The target is a type III secretion system chaperone from Enterobacteriaceae.

Target sequence: MINPVEYKEKFTNLVSALGRHTGGTTPTVNDNGVSFFWLSDMLFSFILSDPDDKNHQELICIIHIAPLSNENIDNSRSLYLHILKDNHSWRNTAGGIFGFDEQTECLCLSLRLDLLTESEDSFLAKIACAYQISLEWKNRLTGMNEILIQFTEKMS

Starting binder: NEEIEAYAKEHRRLLRKQAEVSARLAAAGGSDSELIRESEEVKEELEEVMLELYIAKGGENVLQ

Here is the predicted structure of the unmutated complex.
């Protein structure tokens, strides 16, 4: 069992490692246990679960991929069925779940990570995988062809 | 809630602005310092609005 101070410190260290390995700014953790990070113009929200919730010693990552526009109804139906099938089979979800944020109207990919067992290397690998899947979806939805940013190894 | 809808509307507006600035930056070859600064400002605004949405929803995430 991890105490609350060590829990928050672990969260901060994992999120900071992401900044170092992607060439981004080091994110800060606000008073609400949330940290924001940008990669390929997608917002990553890292949320520290409530330490008093015995079922949630988790780091939650939500990737806000792209808006789902209200275009052709037939195109929307086919798109939603594709997402539902991926979620059902756990195929191409990077271990997470696709969802729709009704307020922002964005497709999101959400992951739950166990802070007790997560190493820096394991965290970075999982986020890189989620990032790759999310960028593929963003490119599909927007028609863009952005190139995947590679996570770098730390330089000594 | 009217507060949540106001932030959600602002978030959607900022997303459109971000796409616009990103397109202009790409057209300028990625090195226009004014467009880079504008892009960073839009991202900062998006972070602020997203945090306000999170707070207004009682700290619940999309997984709840």
């Amino acid at each position: 069992m991890i105490n609350p101070v060590e829990y928050k410190e672990k969260f901060t260290n994992l999120v900071s490692a992401l900044g170092r390995h992607t060439g981004g700014t080091t994110p800060t953790v606000n008073d609400n246990g949330v940290s924001f990070f940008w990669l390929s113009d997608m917002l990553f929200s890292f949320i520290l679960s409530d330490p008093d919730d015995k079922n949630h010693q988790e780091l939650i990552c939500i990737i806000h991929i792209a808006p789902l526009s209200n275009e052709n109804i037939d195109n929307s139906r086919s798109l939603y069925l594709h997402i539902l099938k991926d979620n059902h089979s756990w195929r191409n979800t990077a271990g997470g779940i696709f969802g729709f944020d009704e307020q922002t109207e964005c497709l999101c990919l959400s992951l739950r990570l166990d802070l007790l067992t997560e190493s820096e290397d394991s965290f970075l690998a999982k986020i890189a995988c989620a990032y790759q899947i999310s960028l593929e979806w963003k490119n599909r939805l927007t028609g863009m062809n952005e190139i995947l940013i590679q996570f770098t190894e730390k330089m000594s | 809630n009217e507060e949540i809808e106001a932030y959600a509307k602002e978030h959607r507006r900022l997303l459109r602005k971000q796409a616009e600035v990103s397109a202009r930056l790409a057209a300028a070859g990625g090195s226009d310092s004014e467009l880079i600064r504008e892009s960073e400002e839009v991202k900062e605004e998006l972070e602020e609005v997203m945090l306000e949405l999170y707070i207004a929803k009682g700290g619940e995430n999309v997984l709840q």

Every structure and change in binding described here is a computational prediction, not an experimental observation.

Round 1 makes the binder replacements Q18H, E34D, K43R and M50L, which together are expected to enhance affinity. In helix 1, H18 rests against target W38 and D41, which the glutamine only grazed. In helix 2, R43 keeps the salt bridge to target D41, L50 takes over methionine's place on target F36, L43 and H64, and position 34 remains without a lasting contact. The unchanged binder Y54 gains a hydrogen bond to target S45. No single replacement can claim the gain, and all four pass into the working design.

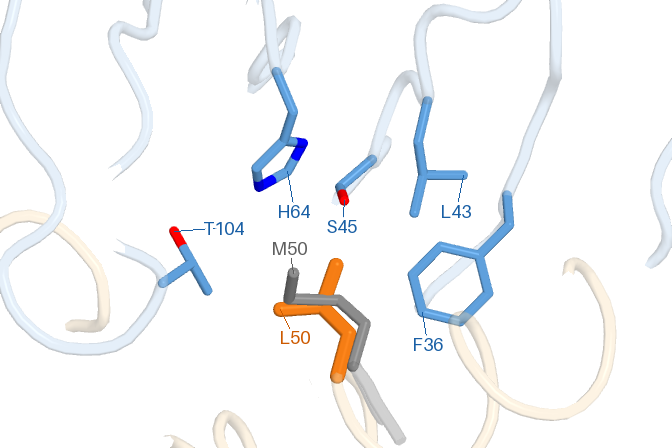
M50L beside target F36, L43, S45, H64 and T104, with the old side chain gray, the new one orange and target residues blue. Dashes in these pictures mark polar contacts in a single prediction; some don't hold up in repeat predictions, and the text doesn't count them.

Round 2 tries R12Y, L15A and R43G, and predicted affinity is lower. Y12 trades arginine's hydrogen bond to the backbone of target Q103 for one to the backbone of target L68, and both Y12 and A15 meet target P67. Glycine at 43 gives up the salt bridge to target D41 and most of the contact with W38. That loss, along with glycine's tendency to loosen a helix, may outweigh the new contacts. The working design stays as it is.

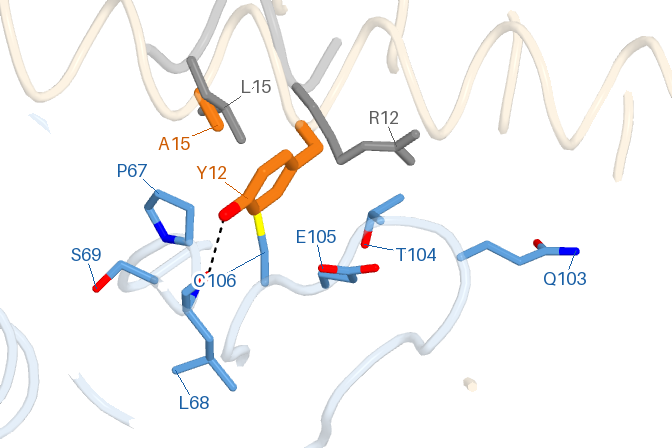
R12Y and L15A near target P67, L68, S69, Q103, T104, E105 and C106.

Round 3, with E47D, L50N and L51F, is strongly disfavored by the calculation and is dropped. The variant cannot be placed reliably on the target, so only the old contacts offer clues. Binder E47, L50 and L51 all lie against target F36. A polar asparagine at 50 would plausibly be costly to bury there, while the shorter aspartate and bulkier phenylalanine could further spoil the fit.

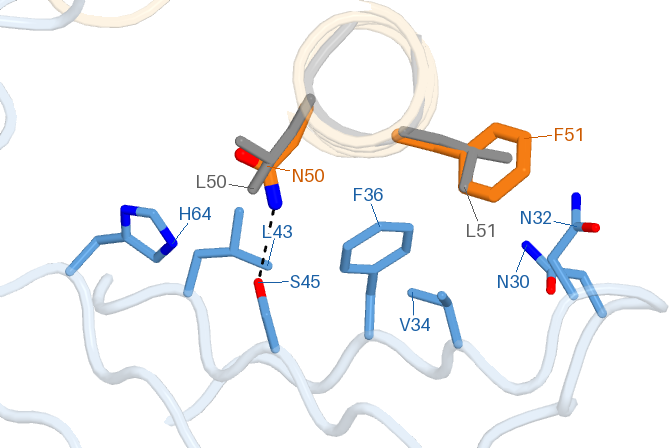
L51F and L50N with target N30, N32, V34, F36, L43, S45 and H64.

In round 4, R43K, L50W and L51Q are expected to reduce affinity. K43 preserves the salt bridge. The large W50 reaches target S45, I47 and I62 but leaves L43, and Q51 forms a hydrogen bond to target N30 while losing N32 and V34. Binder Y54 also loses its bond to target S45, suggesting that tryptophan crowds its neighbor one helical turn away. None of these is kept.

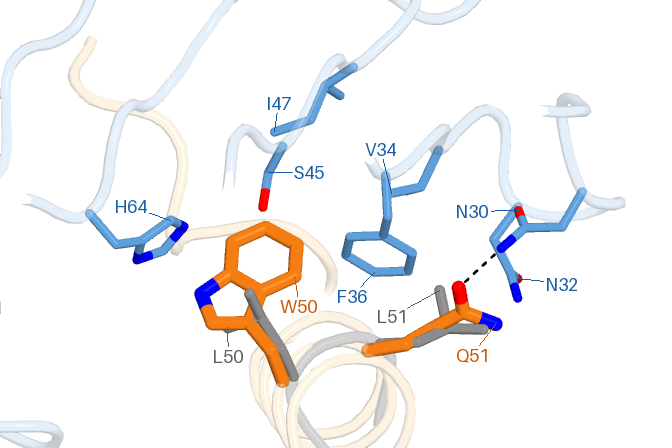
L50W and L51Q among target N30, N32, V34, F36, S45, I47 and H64.

Round 5 combines I4M, E47S, Y54F and N61Q; predicted affinity is much lower, and the set is discarded. S47 still touches target F36 but lacks glutamate's hydrogen bond to target W38. F54 stays on the target's strands, yet without a hydroxyl it cannot bond to target S45. Contacts at binder positions 4 and 61 are unchanged, so the missing hydrogen bonds are the likelier cause.

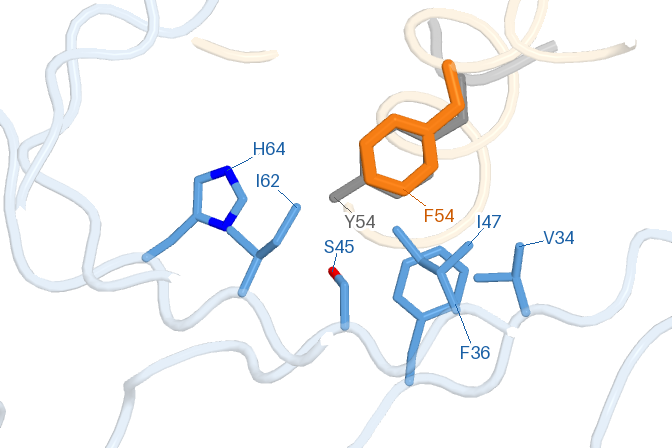
Y54F against target V34, F36, S45, I47, I62 and H64.

Round 6 introduces R12P, L15R, L51Y and Y54F, which are expected to reduce affinity sharply. R15 gains contact with target C106 and Y51 adds a hydrogen bond to target N32, but F54 again lacks the bond to target S45. P12 loses the bond to the backbone of target Q103, and proline, having no amide hydrogen, probably distorts helix 1 as well. The working design is unchanged.

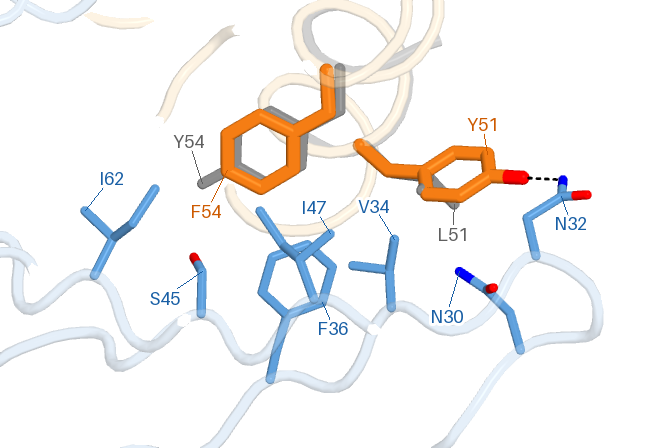
Y54F and L51Y beside target N30, N32, V34, F36, S45, I47 and I62.

Round 7 brings S22V, Y54F and I55E, and the calculation strongly disfavors them, so they too are left behind. V22 touches target D41 without serine's hydrogen bond. E55 bonds to target N32 but puts a charge where isoleucine supplied a nonpolar surface. F54 once more has no bond to target S45. The large predicted loss in rounds 5 to 7 points toward the tyrosine hydroxyl, although Y54F comes with other replacements each time.

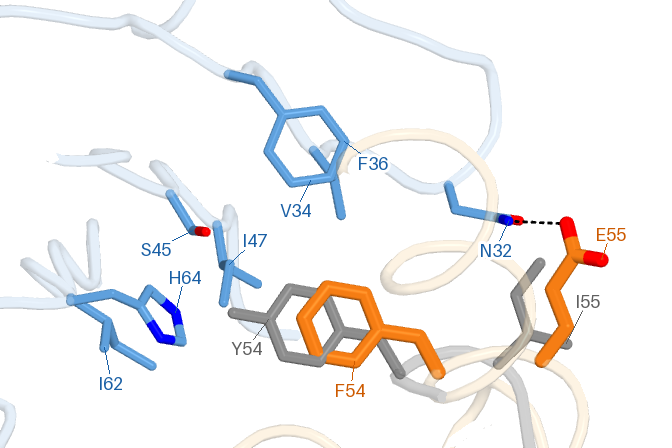
Y54F and I55E with target N32, V34, F36, S45, I47, I62 and H64.

With L46F, N61F and V62I in round 8, predicted affinity is far lower. F46 adds contact with target L43. In the binder's tail, F61 settles on target I47 and I62, while the new isoleucine at 62 only brushes target I47, where valine had rested. Binder L50 loses target L43, and binder Y54 loses target V34. The added rings may displace existing contacts more than supplement them, and the variant is set aside.

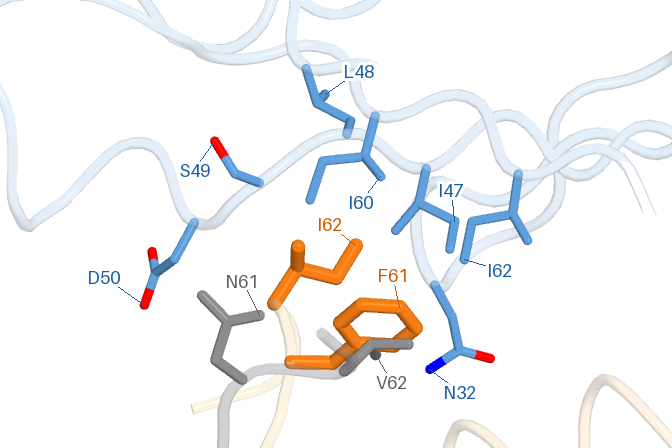
V62I and N61F near target N32, I47, L48, S49, D50, I60 and I62, with the old binder overlaid on the new pose.

Round 9 tests A8S, L50M, L51I and L53D, a set expected to reduce affinity greatly. M50 lacks leucine's contact with target H64, I51 no longer reaches target N30 and N32, and binder Y54 loses its bond to target S45. S8 stays on target Q103, while D53 brings a charge near that residue without gaining a partner. Even with tyrosine retained, its hydrogen bond seems to depend on the surrounding side chains. Nothing is carried forward.

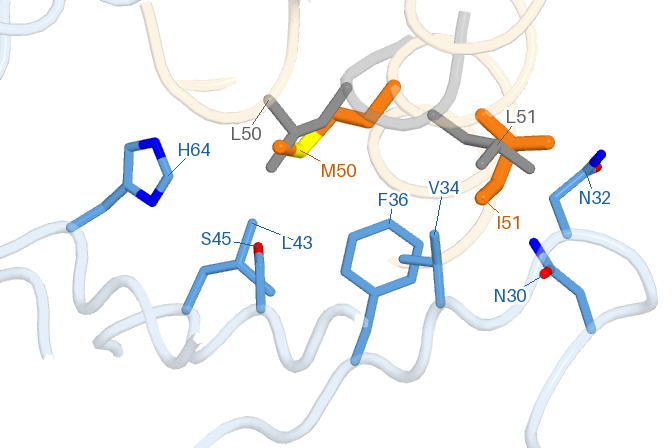
L51I and L50M alongside target N30, N32, V34, F36, L43, S45 and H64.

Round 10 makes A6R, R43K and E60D, leaving predicted affinity about the same. Binder positions 6 and 60 have no persistent target contact before or after. K43 lies on target W38 and pairs with D41 just as arginine does, so either long, positive side chain appears to serve. The working design stays as it is, with R43.

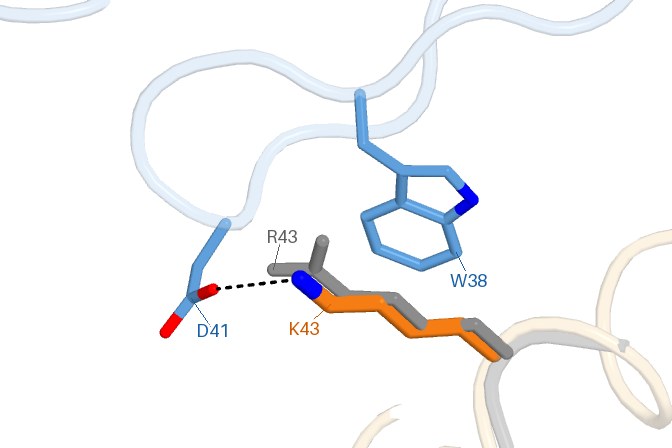
R43K next to target W38 and D41.

In round 11, A8T, R43Y, L51K and Y54L are heavily disfavored by the calculation and are not adopted. No dependable model of the complex emerges. Judging from the old contacts, tyrosine at 43 could not form the salt bridge to target D41, lysine at 51 would bring a charge onto nonpolar target V34 and F36, and leucine at 54 could not bond to target S45.

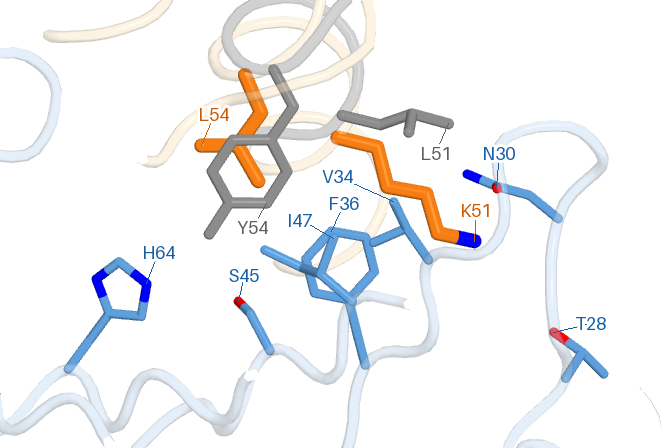
Y54L and L51K with target T28, N30, V34, F36, S45, I47 and H64.

Round 12 tries H11F, S33P and L53F, and predicted affinity is higher. F11 keeps histidine's contact with target T104 and adds target H64. F53 lies against target Q103 and T104, which leucine scarcely reached, while position 33 remains without a lasting target contact. The two rings plausibly fill space around this target loop, although their effects cannot be separated from each other or from the proline's. All three join the working design.

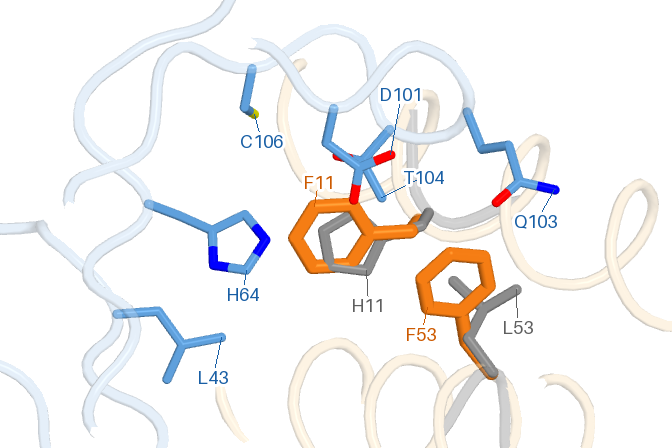
H11F and L53F near target L43, H64, D101, Q103, T104 and C106.

Round 13 applies A8Q, E47S and I55T, which are expected to reduce affinity relative to this updated design. S47 again loses the hydrogen bond to target W38. Q8 and T55 keep their predecessors' partners, target Q103 and N32, but binder F11 leaves target H64 and binder R12 loses its bond to the Q103 backbone. A new salt bridge from R12 to target E105 apparently does not compensate, and the set is dropped.

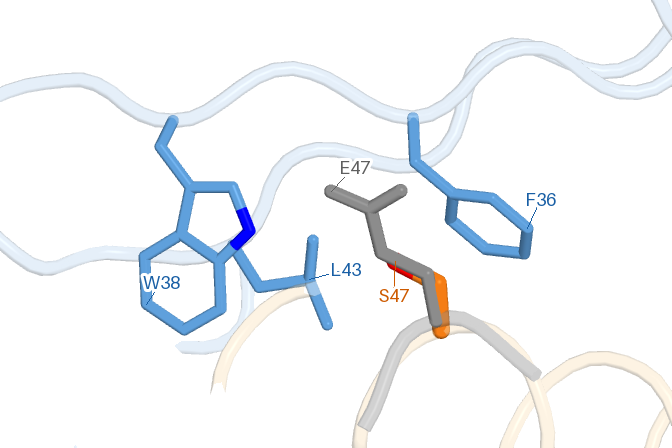
E47S beside target F36, W38 and L43.

For round 14, with A8Q, H18Y and Y54I, predicted affinity is lower. Y18 adds a hydrogen bond to target D41, while I54 contacts target V34, F36 and I47 but abandons S45. Binder F11 and R12 lose the same contacts as in round 13. Both rounds contain A8Q, which suggests that glutamine is too bulky to let helix 1 sit as before against the target loop. The working design stands.

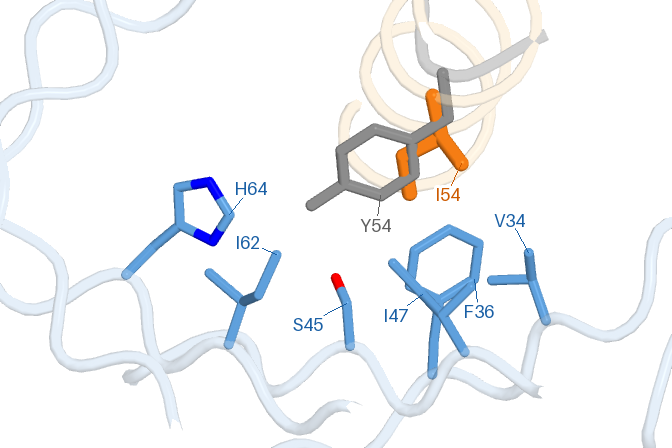
Y54I against target V34, F36, S45, I47, I62 and H64.

Round 15 combines F11M, R43S, L46R and L50R, which the calculation strongly disfavors. The binder's placement is too uncertain to read new contacts. The arginines replace leucines that covered target W38, F36 and L43, so charge would probably be buried on a largely nonpolar surface, and serine at 43 cannot supply the salt bridge to target D41. These replacements are discarded.

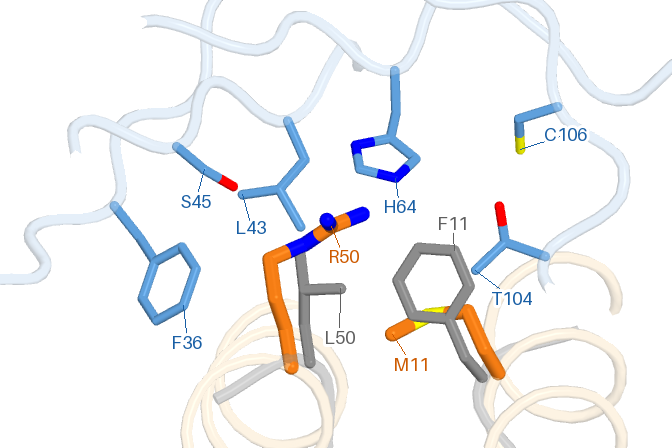
L50R and F11M, overlaid on the earlier design's pose, with target F36, L43, S45, H64, T104 and C106.

In round 16, I4V, E47N and V62F are expected to leave affinity essentially unchanged. V4, like isoleucine, only skims target Q103, and F62 takes valine's place on target I47. N47 retains both the contact with target F36 and the hydrogen bond to W38. Set beside the serine variants, this suggests that the bond matters more than the negative charge. The working design is retained.

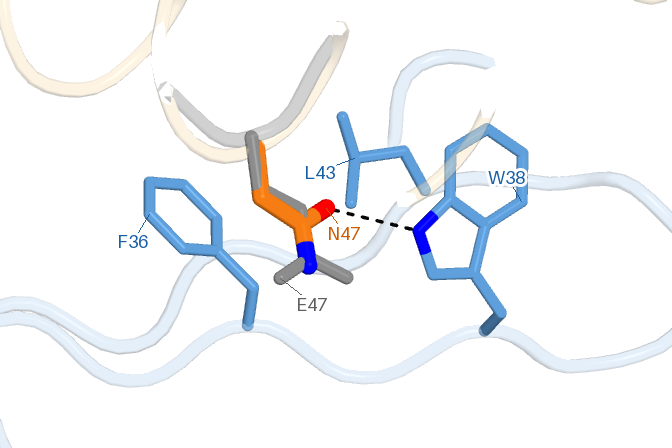
E47N near target F36, W38 and L43.

The best design overall is the one from round 12. It carries H11F, Q18H, S33P, E34D, K43R, M50L and L53F, and its predicted affinity is higher than that of the starting binder.

Final binder: NEEIEAYAKEFRRLLRKHAEVSARLAAAGGSDPDLIRESEEVREELEEVLLEFYIAKGGENVLQ

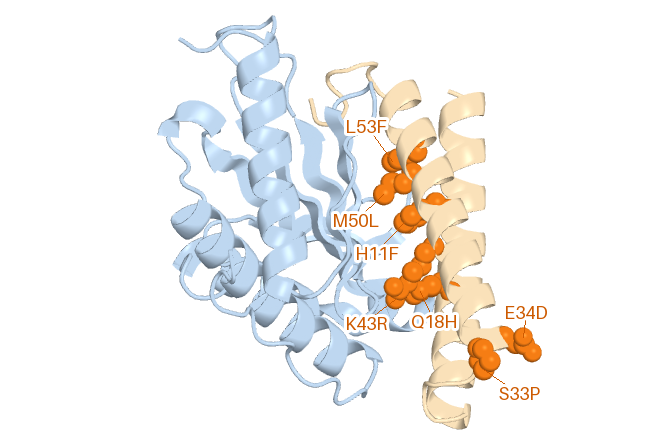
The whole final complex, with the target pale blue, the binder pale orange and side chains that differ from the start as orange spheres.

The predictions favor a binder whose second helix lays nonpolar side chains across the target's strands, though every preference is inferred from replacements made in groups. Leucines at binder positions 50 and 51 suit the surface around target F36. Tyrosine suits position 54, covering target I47 while bonding to S45, and every variant that replaces it is disfavored. Around target W38 and D41, the favored binder has histidine at 18, arginine or lysine at 43, leucine at 46, and a hydrogen-bonding residue such as glutamate or asparagine at 47. At the target's Q103 and T104 loop, it has phenylalanines at 11 and 53, arginine at 12 and a small alanine at 8.

The calculations weigh against polar or charged residues at binder positions 50 and 51, extra bulk at 8 or 50, added rings at 46 and 61, and glycine or proline at helical contact positions. They favor new contacts that leave the salt bridge to target D41 and the hydrogen bonds to target W38 and S45 in place.